Tuning a minibinder against ribosomal protein uL24

The target is large ribosomal subunit protein uL24 from Frankia alni.

Target sequence: MTVATLKIKKGDTVQIITGKDRGLKGKVIRAYPEQNKVLVEGANRITRHTRVQQSARGSQSGGIVTQEAPIHVSNVMIVDPSDGRPTRIGYRINEDGTKVRISRRTGAEL

Starting minibinder, 65 residues: QSEEEELRELAEEFRAFARTLARMERPDLEAFRETYEIYMEEPDLSPRVRAEIRALYERLWRELQ

A model of the two together, with the target as the first chain:
Amino acid sequence: MTVATLKIKKGDTVQIITGKDRGLKGKVIRAYPEQNKVLVEGANRITRHTRVQQSARGSQSGGIVTQEAPIHVSNVMIVDPSDGRPTRIGYRINEDGTKVRISRRTGAEL
Amino acid sequence: QSEEEELRELAEEFRAFARTLARMERPDLEAFRETYEIYMEEPDLSPRVRAEIRALYERLWRELQ
């Protein structure tokens, strides 16, 4: 059984490392492992126009909504909590056999 | 993880980032340099891996110009 997984997970703080939002840090609010993409709070925002509906006489129920769009993981790096700078993800095996993610730069647990 | 595996993984990551930049209308060379500098701060990279990745970075930098 093969399951697509990402090193970056929901809840991680990441930095956008290229593109229009380069330098922005935000929390991963959703992951799409099959697409190698994540949603990052505050990043890659797009403008959508919601459908205008007439639910009562003369009222307008639609509008302009901005929301995050998925970003490919190659455009982000996880932020090392010890210094707030981007890092590659490494791993350490604990004594009980569990694998934990660490910063390859500092060794801090991610 | 062997030195050869470390080199292969890091080189692959670095080439992948360069490909992402090459697809941009104007490759972000500052981002490329910053990422390289972050990688070189990793304490566990052997001198050989550092030298090989530096050589790769310099080649890709020229290609992205």
């Amino acid at each position: 059984m093969t399951v697509a997984t990402l090193k970056i997970k929901k809840g991680d703080t990441v930095q956008i490392i290229t593109g229009k939002d380069r330098g922005l840090k935000g929390k991963v609010i959703r992951a799409y492992p099959e697409q190698n993409k994540v949603l990052v709070e505050g990043a890659n925002r797009i403008t959508r126009h919601t459908r205008v509906q007439q639910s009562a006489r003369g009222s307008q129920s639609g509008g302009i909504v901005t929301q995050e769009a998925p970003i490919h993981v190659s455009n982000v790096m996880i932020v090392d909590p010890s210094d707030g700078r981007p890092t590659r993800i490494g791993y350490r095996i604990n004594e009980d056999g569990t694998k934990v993610r660490i910063s390859r730069r500092t060794g801090a647990e991610l | 993880q062997s030195e050869e595996e470390e080199l292969r993984e890091l080189a692959e990551e670095f080439r992948a980032f360069a490909r992402t930049l090459a697809r941009m209308e104007r490759p972000d060379l500052e981002a490329f340099r910053e990422t390289y500098e972050i990688y070189m701060e990793e304490p566990d990279l052997s001198p050989r891996v550092r030298a090989e990745i530096r050589a790769l970075y310099e080649r890709l930098w020229r290609e992205l110009q």

Every structure and change in binding described here is a computational prediction, not a laboratory observation.

The starting binder serves as the template, the best design so far, to which mutations are added. The first design makes Y39L in helix 2, replacing a tyrosine that rests against the target's R88. Bearing this substitution, the binder is predicted to bind about as strongly as before. Leucine still meets R88, so the ring and hydroxyl seem dispensable here, although helix 1 loses some contacts. The template stays.

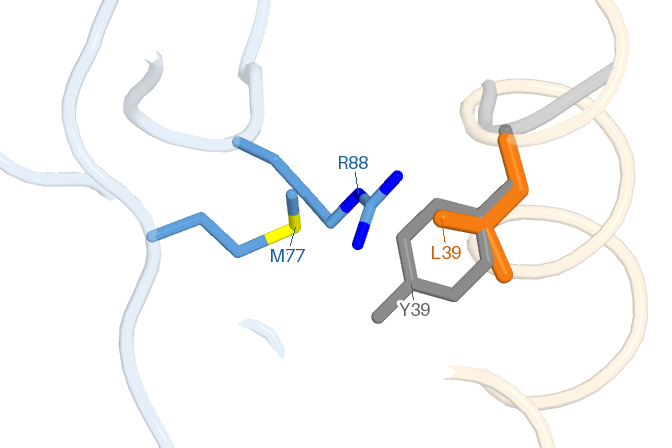
Y39L beside target M77 and R88, with the old side chain in gray, the new one in orange and target residues in blue. The close-ups each come from a single predicted structure, whose polar contacts are dashed; the description keeps to bonds found in a majority of the models.

Next is F17S+E30D+Y39L. In the template, F17 lies against target I17 and T18, E30 against target R22, and Y39 against target R88. These mutations make the binder bind worse in the prediction, and they are dropped. D30 forms a salt bridge with R22 and L39 still touches R88, but S17 has no steady partner, and the binder's E13, T20 and L21 lose contacts too. A small polar residue facing a greasy isoleucine is a plausible cause, though F17S is not tested alone.

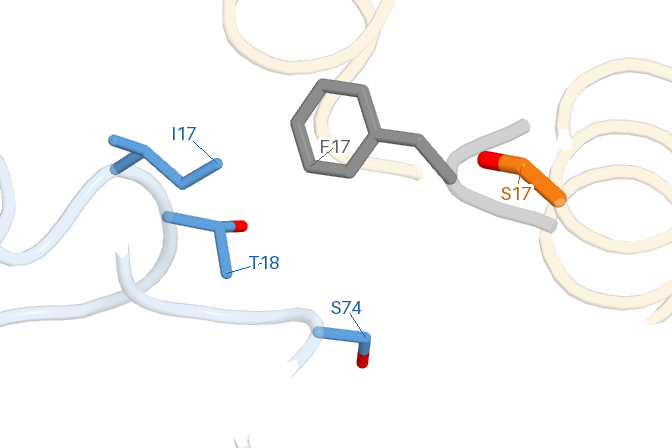
F17S with target I17, T18 and S74.

D28Q+E34Y replaces two acidic residues that both form salt bridges with target R22. The takeaway is that predicted binding holds roughly steady, so the template is kept. The binder shifts position: Q28 meets target T18 and N75, while Y34 hydrogen bonds to target Q15 and lies against I17, M77 and P86. New nonpolar contact may offset the lost charge pairs.

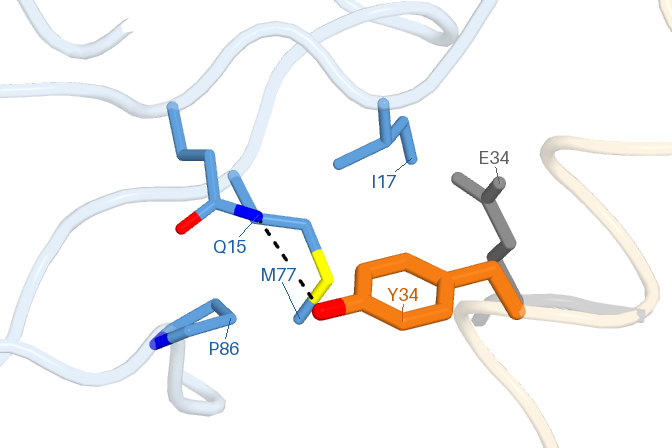
E34Y with target Q15, I17, M77 and P86, the old binder overlaid on the new pose.

In E12A+I38V, the helix 1 glutamate has no lasting target contact, while the helix 2 isoleucine touches target P86. Predicted affinity turns out slightly higher, and this design becomes the template. A12 stays out of contact, and V38 touches target M77 as well as P86. Valine may sit comfortably on that nonpolar patch, but the small gain could come from either mutation.

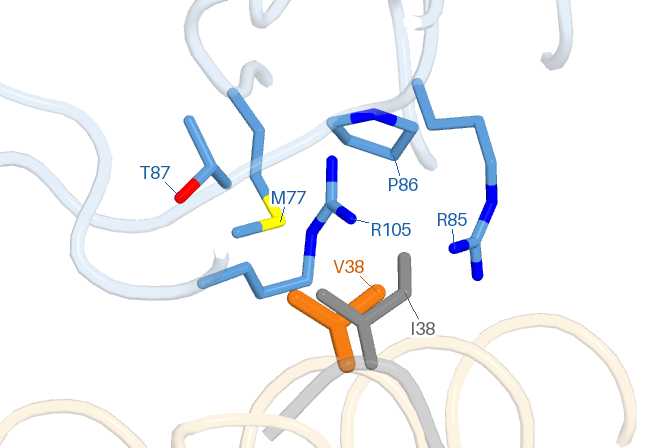
I38V among target M77, R85, P86, T87 and R105.

E30W+E41D changes a glutamate lying against target R22 and another that forms salt bridges with target R85 and R105. With these substitutions, the binder is expected to bind less strongly, and neither is kept. W30 only grazes R22. D41 holds the bridge to R85 and still touches R105, but no longer pairs with its charge, perhaps because aspartate is too short to serve both arginines. The binder's E6 also loses a salt bridge to target R104.

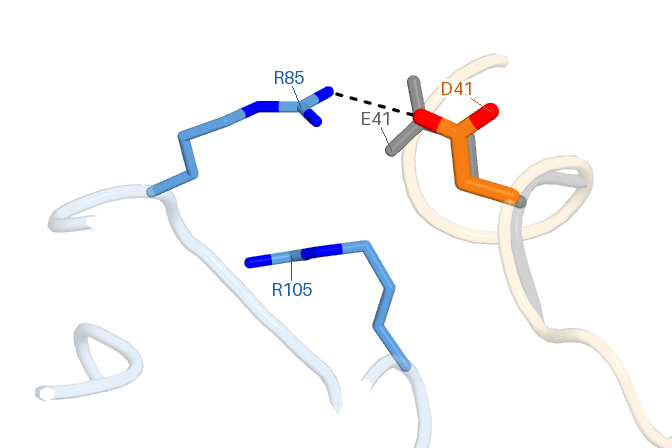
E41D with target R85 and R105.

T20S trims a methyl group from a helix 1 threonine that hydrogen bonds to target S74. The mutation makes the binder bind better in the prediction and joins the template. S20 bonds to target N75 instead, while binder A31 loses its contact with target T18. The new hydrogen bond is the likely benefit, since asparagine's amide can act as either donor or acceptor for a hydroxyl.

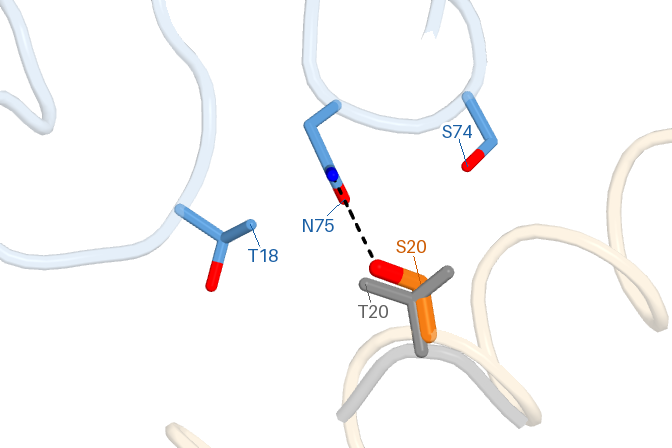
T20S with target T18, S74 and N75.

L60I+W61R alters two helix 3 residues, neither in steady contact with the target. Here, predicted binding deteriorates sharply, and the template stands. The binder can no longer be placed on the target with confidence, so there are no contacts to explain the result. The pair may disturb how this template's helices fit together, but neither mutation can be blamed alone.

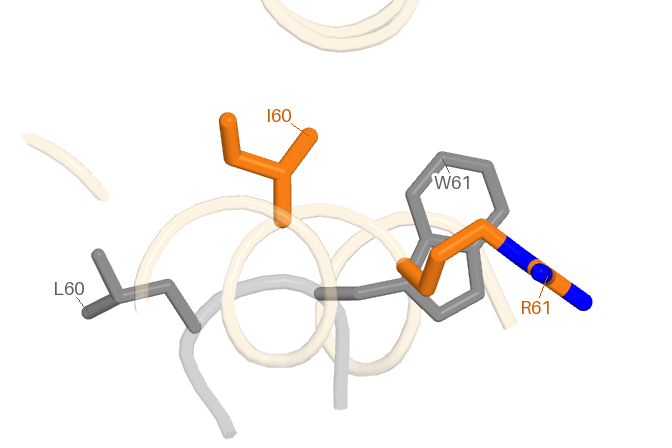
L60I+W61R, the old binder overlaid on the new pose, with no target residue close enough to draw.

R23K exchanges one positive side chain for another at a helix 1 position with no regular target partner. Computed affinity comes out essentially unchanged, and the template keeps its arginine. Lysine finds no partner either, as one might expect of a conservative swap outside the interface.

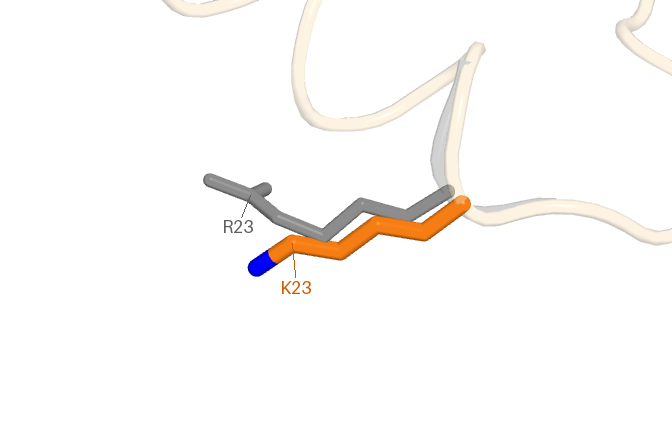
R23K, with no target residue near enough to show.

E30D, now on its own, shortens the glutamate that leans on target R22. Carrying it, the binder is predicted to bind with much the same strength, so the template stays. D30 only brushes R22, and binder A31 regains target T18. Close contact from position 30 appears to matter little.

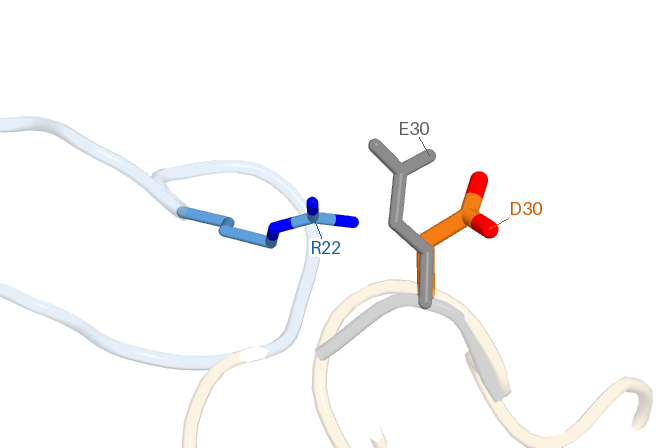
E30D beside target R22.

A11S+M24E+E30D combines that shortening with two other mutations. A11 has no steady target contact, loop residue M24 skims target T18 and G19, and E30 leans on target R22. Together they make the binder a better one in the prediction, and all three enter the template. E24 hydrogen bonds to T18, while S11 has no partner and D30 hardly reaches R22. Since E30D alone is neutral, the new polar contact is the likeliest explanation, though M24E is not isolated.

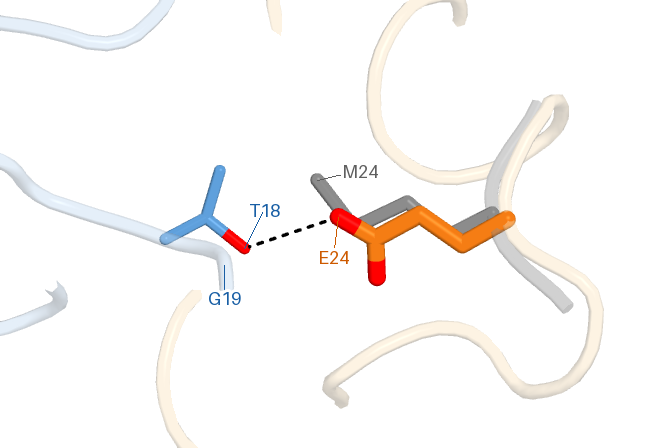
M24E with target T18 and G19.

F17V+F32L+W61R replaces three aromatic residues. F17 sits against target I17 and T18, whereas F32 and W61 make no lasting target contact. The upshot is that predicted binding improves, and this becomes the template. V17 only brushes target I17, T18 and S74, and L32 and R61 stay off the interface. Binder Y39 gains target M77, while E24 loses its bond to target T18. These contacts do not readily explain the gain. They do suggest that position 17 needs no ring, and W61R is evidently tolerated in this company.

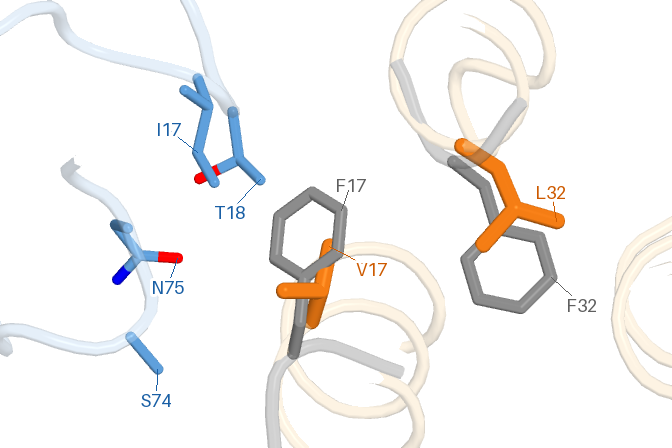
F17V and F32L with target I17, T18, S74 and N75.

S20T+D30E+V38I restores three starting residues. In the template, S20 bonds to target N75, D30 grazes target R22, and V38 touches target M77 and P86. Modelled affinity turns out about the same, and the template is unchanged. T20 keeps the N75 bond and also touches target T18, while E30 and I38 keep their predecessors' contacts. Reaching N75 may therefore matter more than whether serine or threonine does it.

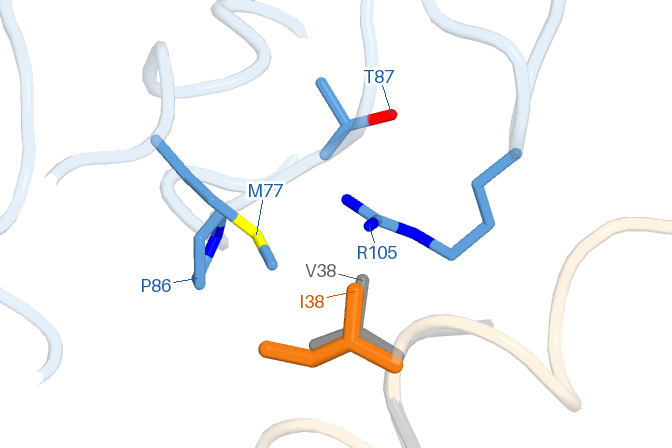
V38I with target M77, P86, T87 and R105.

E34A+P43Y replaces a glutamate paired with target R22 and a loop proline resting on target R105. With both substitutions, the binder is expected to bind about as strongly, and neither is adopted. A34 scarcely reaches R22. Y43 spreads across target R104, R105 and T106 and makes a backbone-to-backbone hydrogen bond with R104. That broader contact may compensate for losing the R22 salt bridge and the one between binder E41 and target R105.

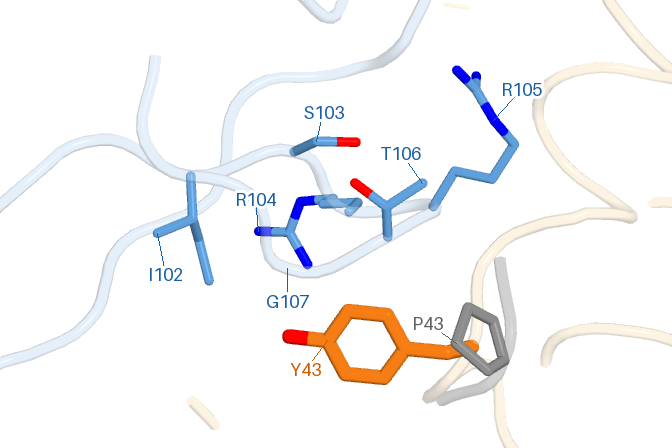
P43Y along target residues I102 to G107.

In D30R+A31E+E42Y, the old D30 grazes target R22, A31 sits against it, and E42 pairs with target R88 while touching R104. The mutations make predicted binding far worse and are discarded. R30 has no steady partner, E31 forms a salt bridge with R22, and Y42 bonds to the R88 backbone while lying against target R88, R104 and R105. The binder shifts, losing its holds on target N75, T18 and, through binder E24, G19. Less negative charge facing so many arginines may contribute, as may crowding at position 31.

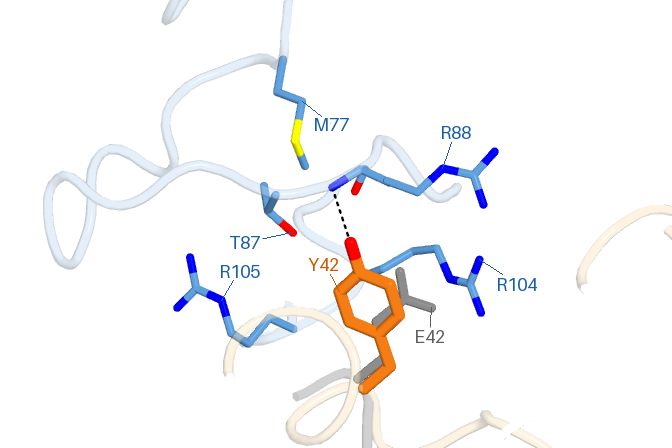
E42Y with target M77, T87, R88, R104 and R105.

L10D+S20Y+A31Q changes a leucine against target R88, the serine bonded to target N75, and the alanine against target R22. The takeaway: computed binding deteriorates greatly, so the template stays. D10 forms salt bridges with target R88 and R104, Y20 bonds to target S74, and Q31 bonds to the backbone of target I17. But the N75 bond is gone, as is the bridge from binder E34 to target R22. Larger residues at 20 and 31 may displace interactions worth more than those they add.

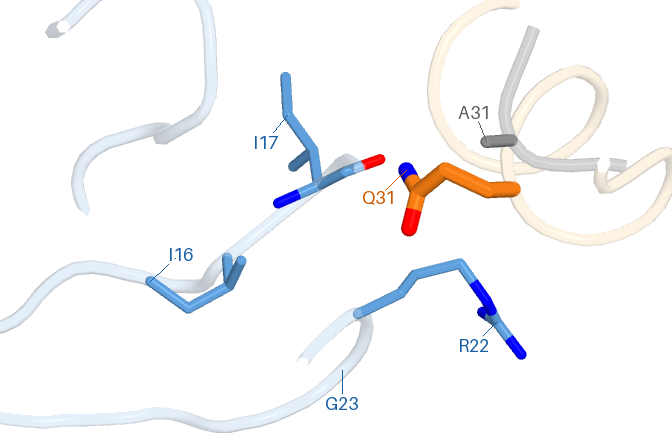
A31Q with target I16, I17, R22 and G23.

A16R+V17H+E42Q alters A16, which skims target S74; V17, which lightly touches target I17, T18 and S74; and E42, which pairs with target R88 and touches R104. Predicted affinity turns out far lower, and none is kept. R16 still only skims S74, while H17 meets I17 and bonds to the S74 backbone. Q42 trades the R88 salt bridge for a hydrogen bond, and binder E24 loses its bond to target G19. Removing an acid and adding an arginine probably suits this positive surface poorly, though the polar histidine could also contribute.

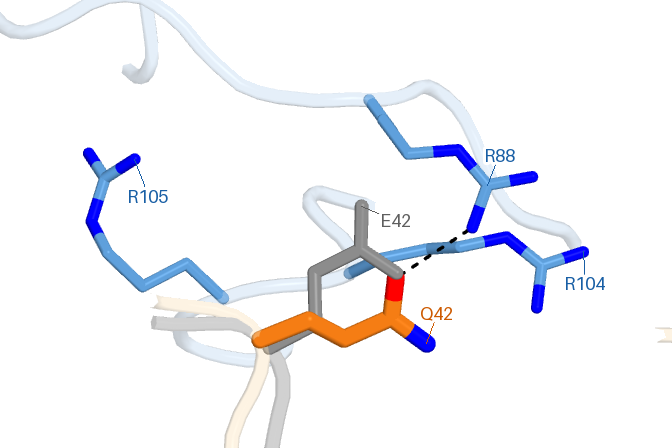
E42Q with target R88, R104 and R105.

The best design overall is the template formed by adding F17V+F32L+W61R. It carries A11S+E12A+F17V+T20S+M24E+E30D+F32L+I38V+W61R and is predicted to bind far better than the starting binder, with a confidently modelled interface.

Final sequence: QSEEEELRELSAEFRAVARSLAREERPDLDALRETYEVYMEEPDLSPRVRAEIRALYERLRRELQ

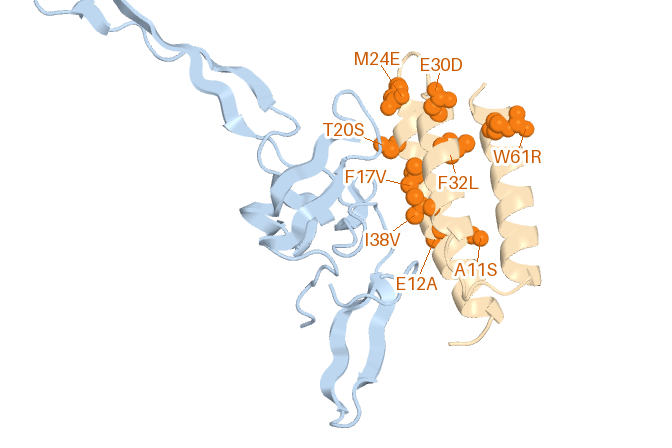
The final complex, with the target in pale blue, the binder in pale orange and side chains that differ from the start as orange spheres.

The predictions favor a binder that meets this target's arginines with acidic side chains. Binder E6 pairs with target R104, E13 and E42 with target R88, D28 and E34 with target R22, and E41 with target R85 and R105. Glutamate's reach seems useful at 41, and its charge at 42. The R22 bridges look exchangeable when new contacts replace them.

Among those charges, the predictions favor a small hydroxyl residue at binder position 20 bonded to target N75, and a glutamate at 24 bonded to the backbone of target G19. Nonpolar contact comes from binder L21 on target T18, A31 on target R22, valine or isoleucine at 38 on target M77 and P86, L10 and Y39 on target R88, and P43 on target R105.

The designs predicted to bind worse suggest avoiding polar residues at binder position 17, bulk at 20 or 31, a shorter acid at 41, loss of the acid at 42, and added positive charge at the interface. Each of those cautions is an inference from mutations made in combination.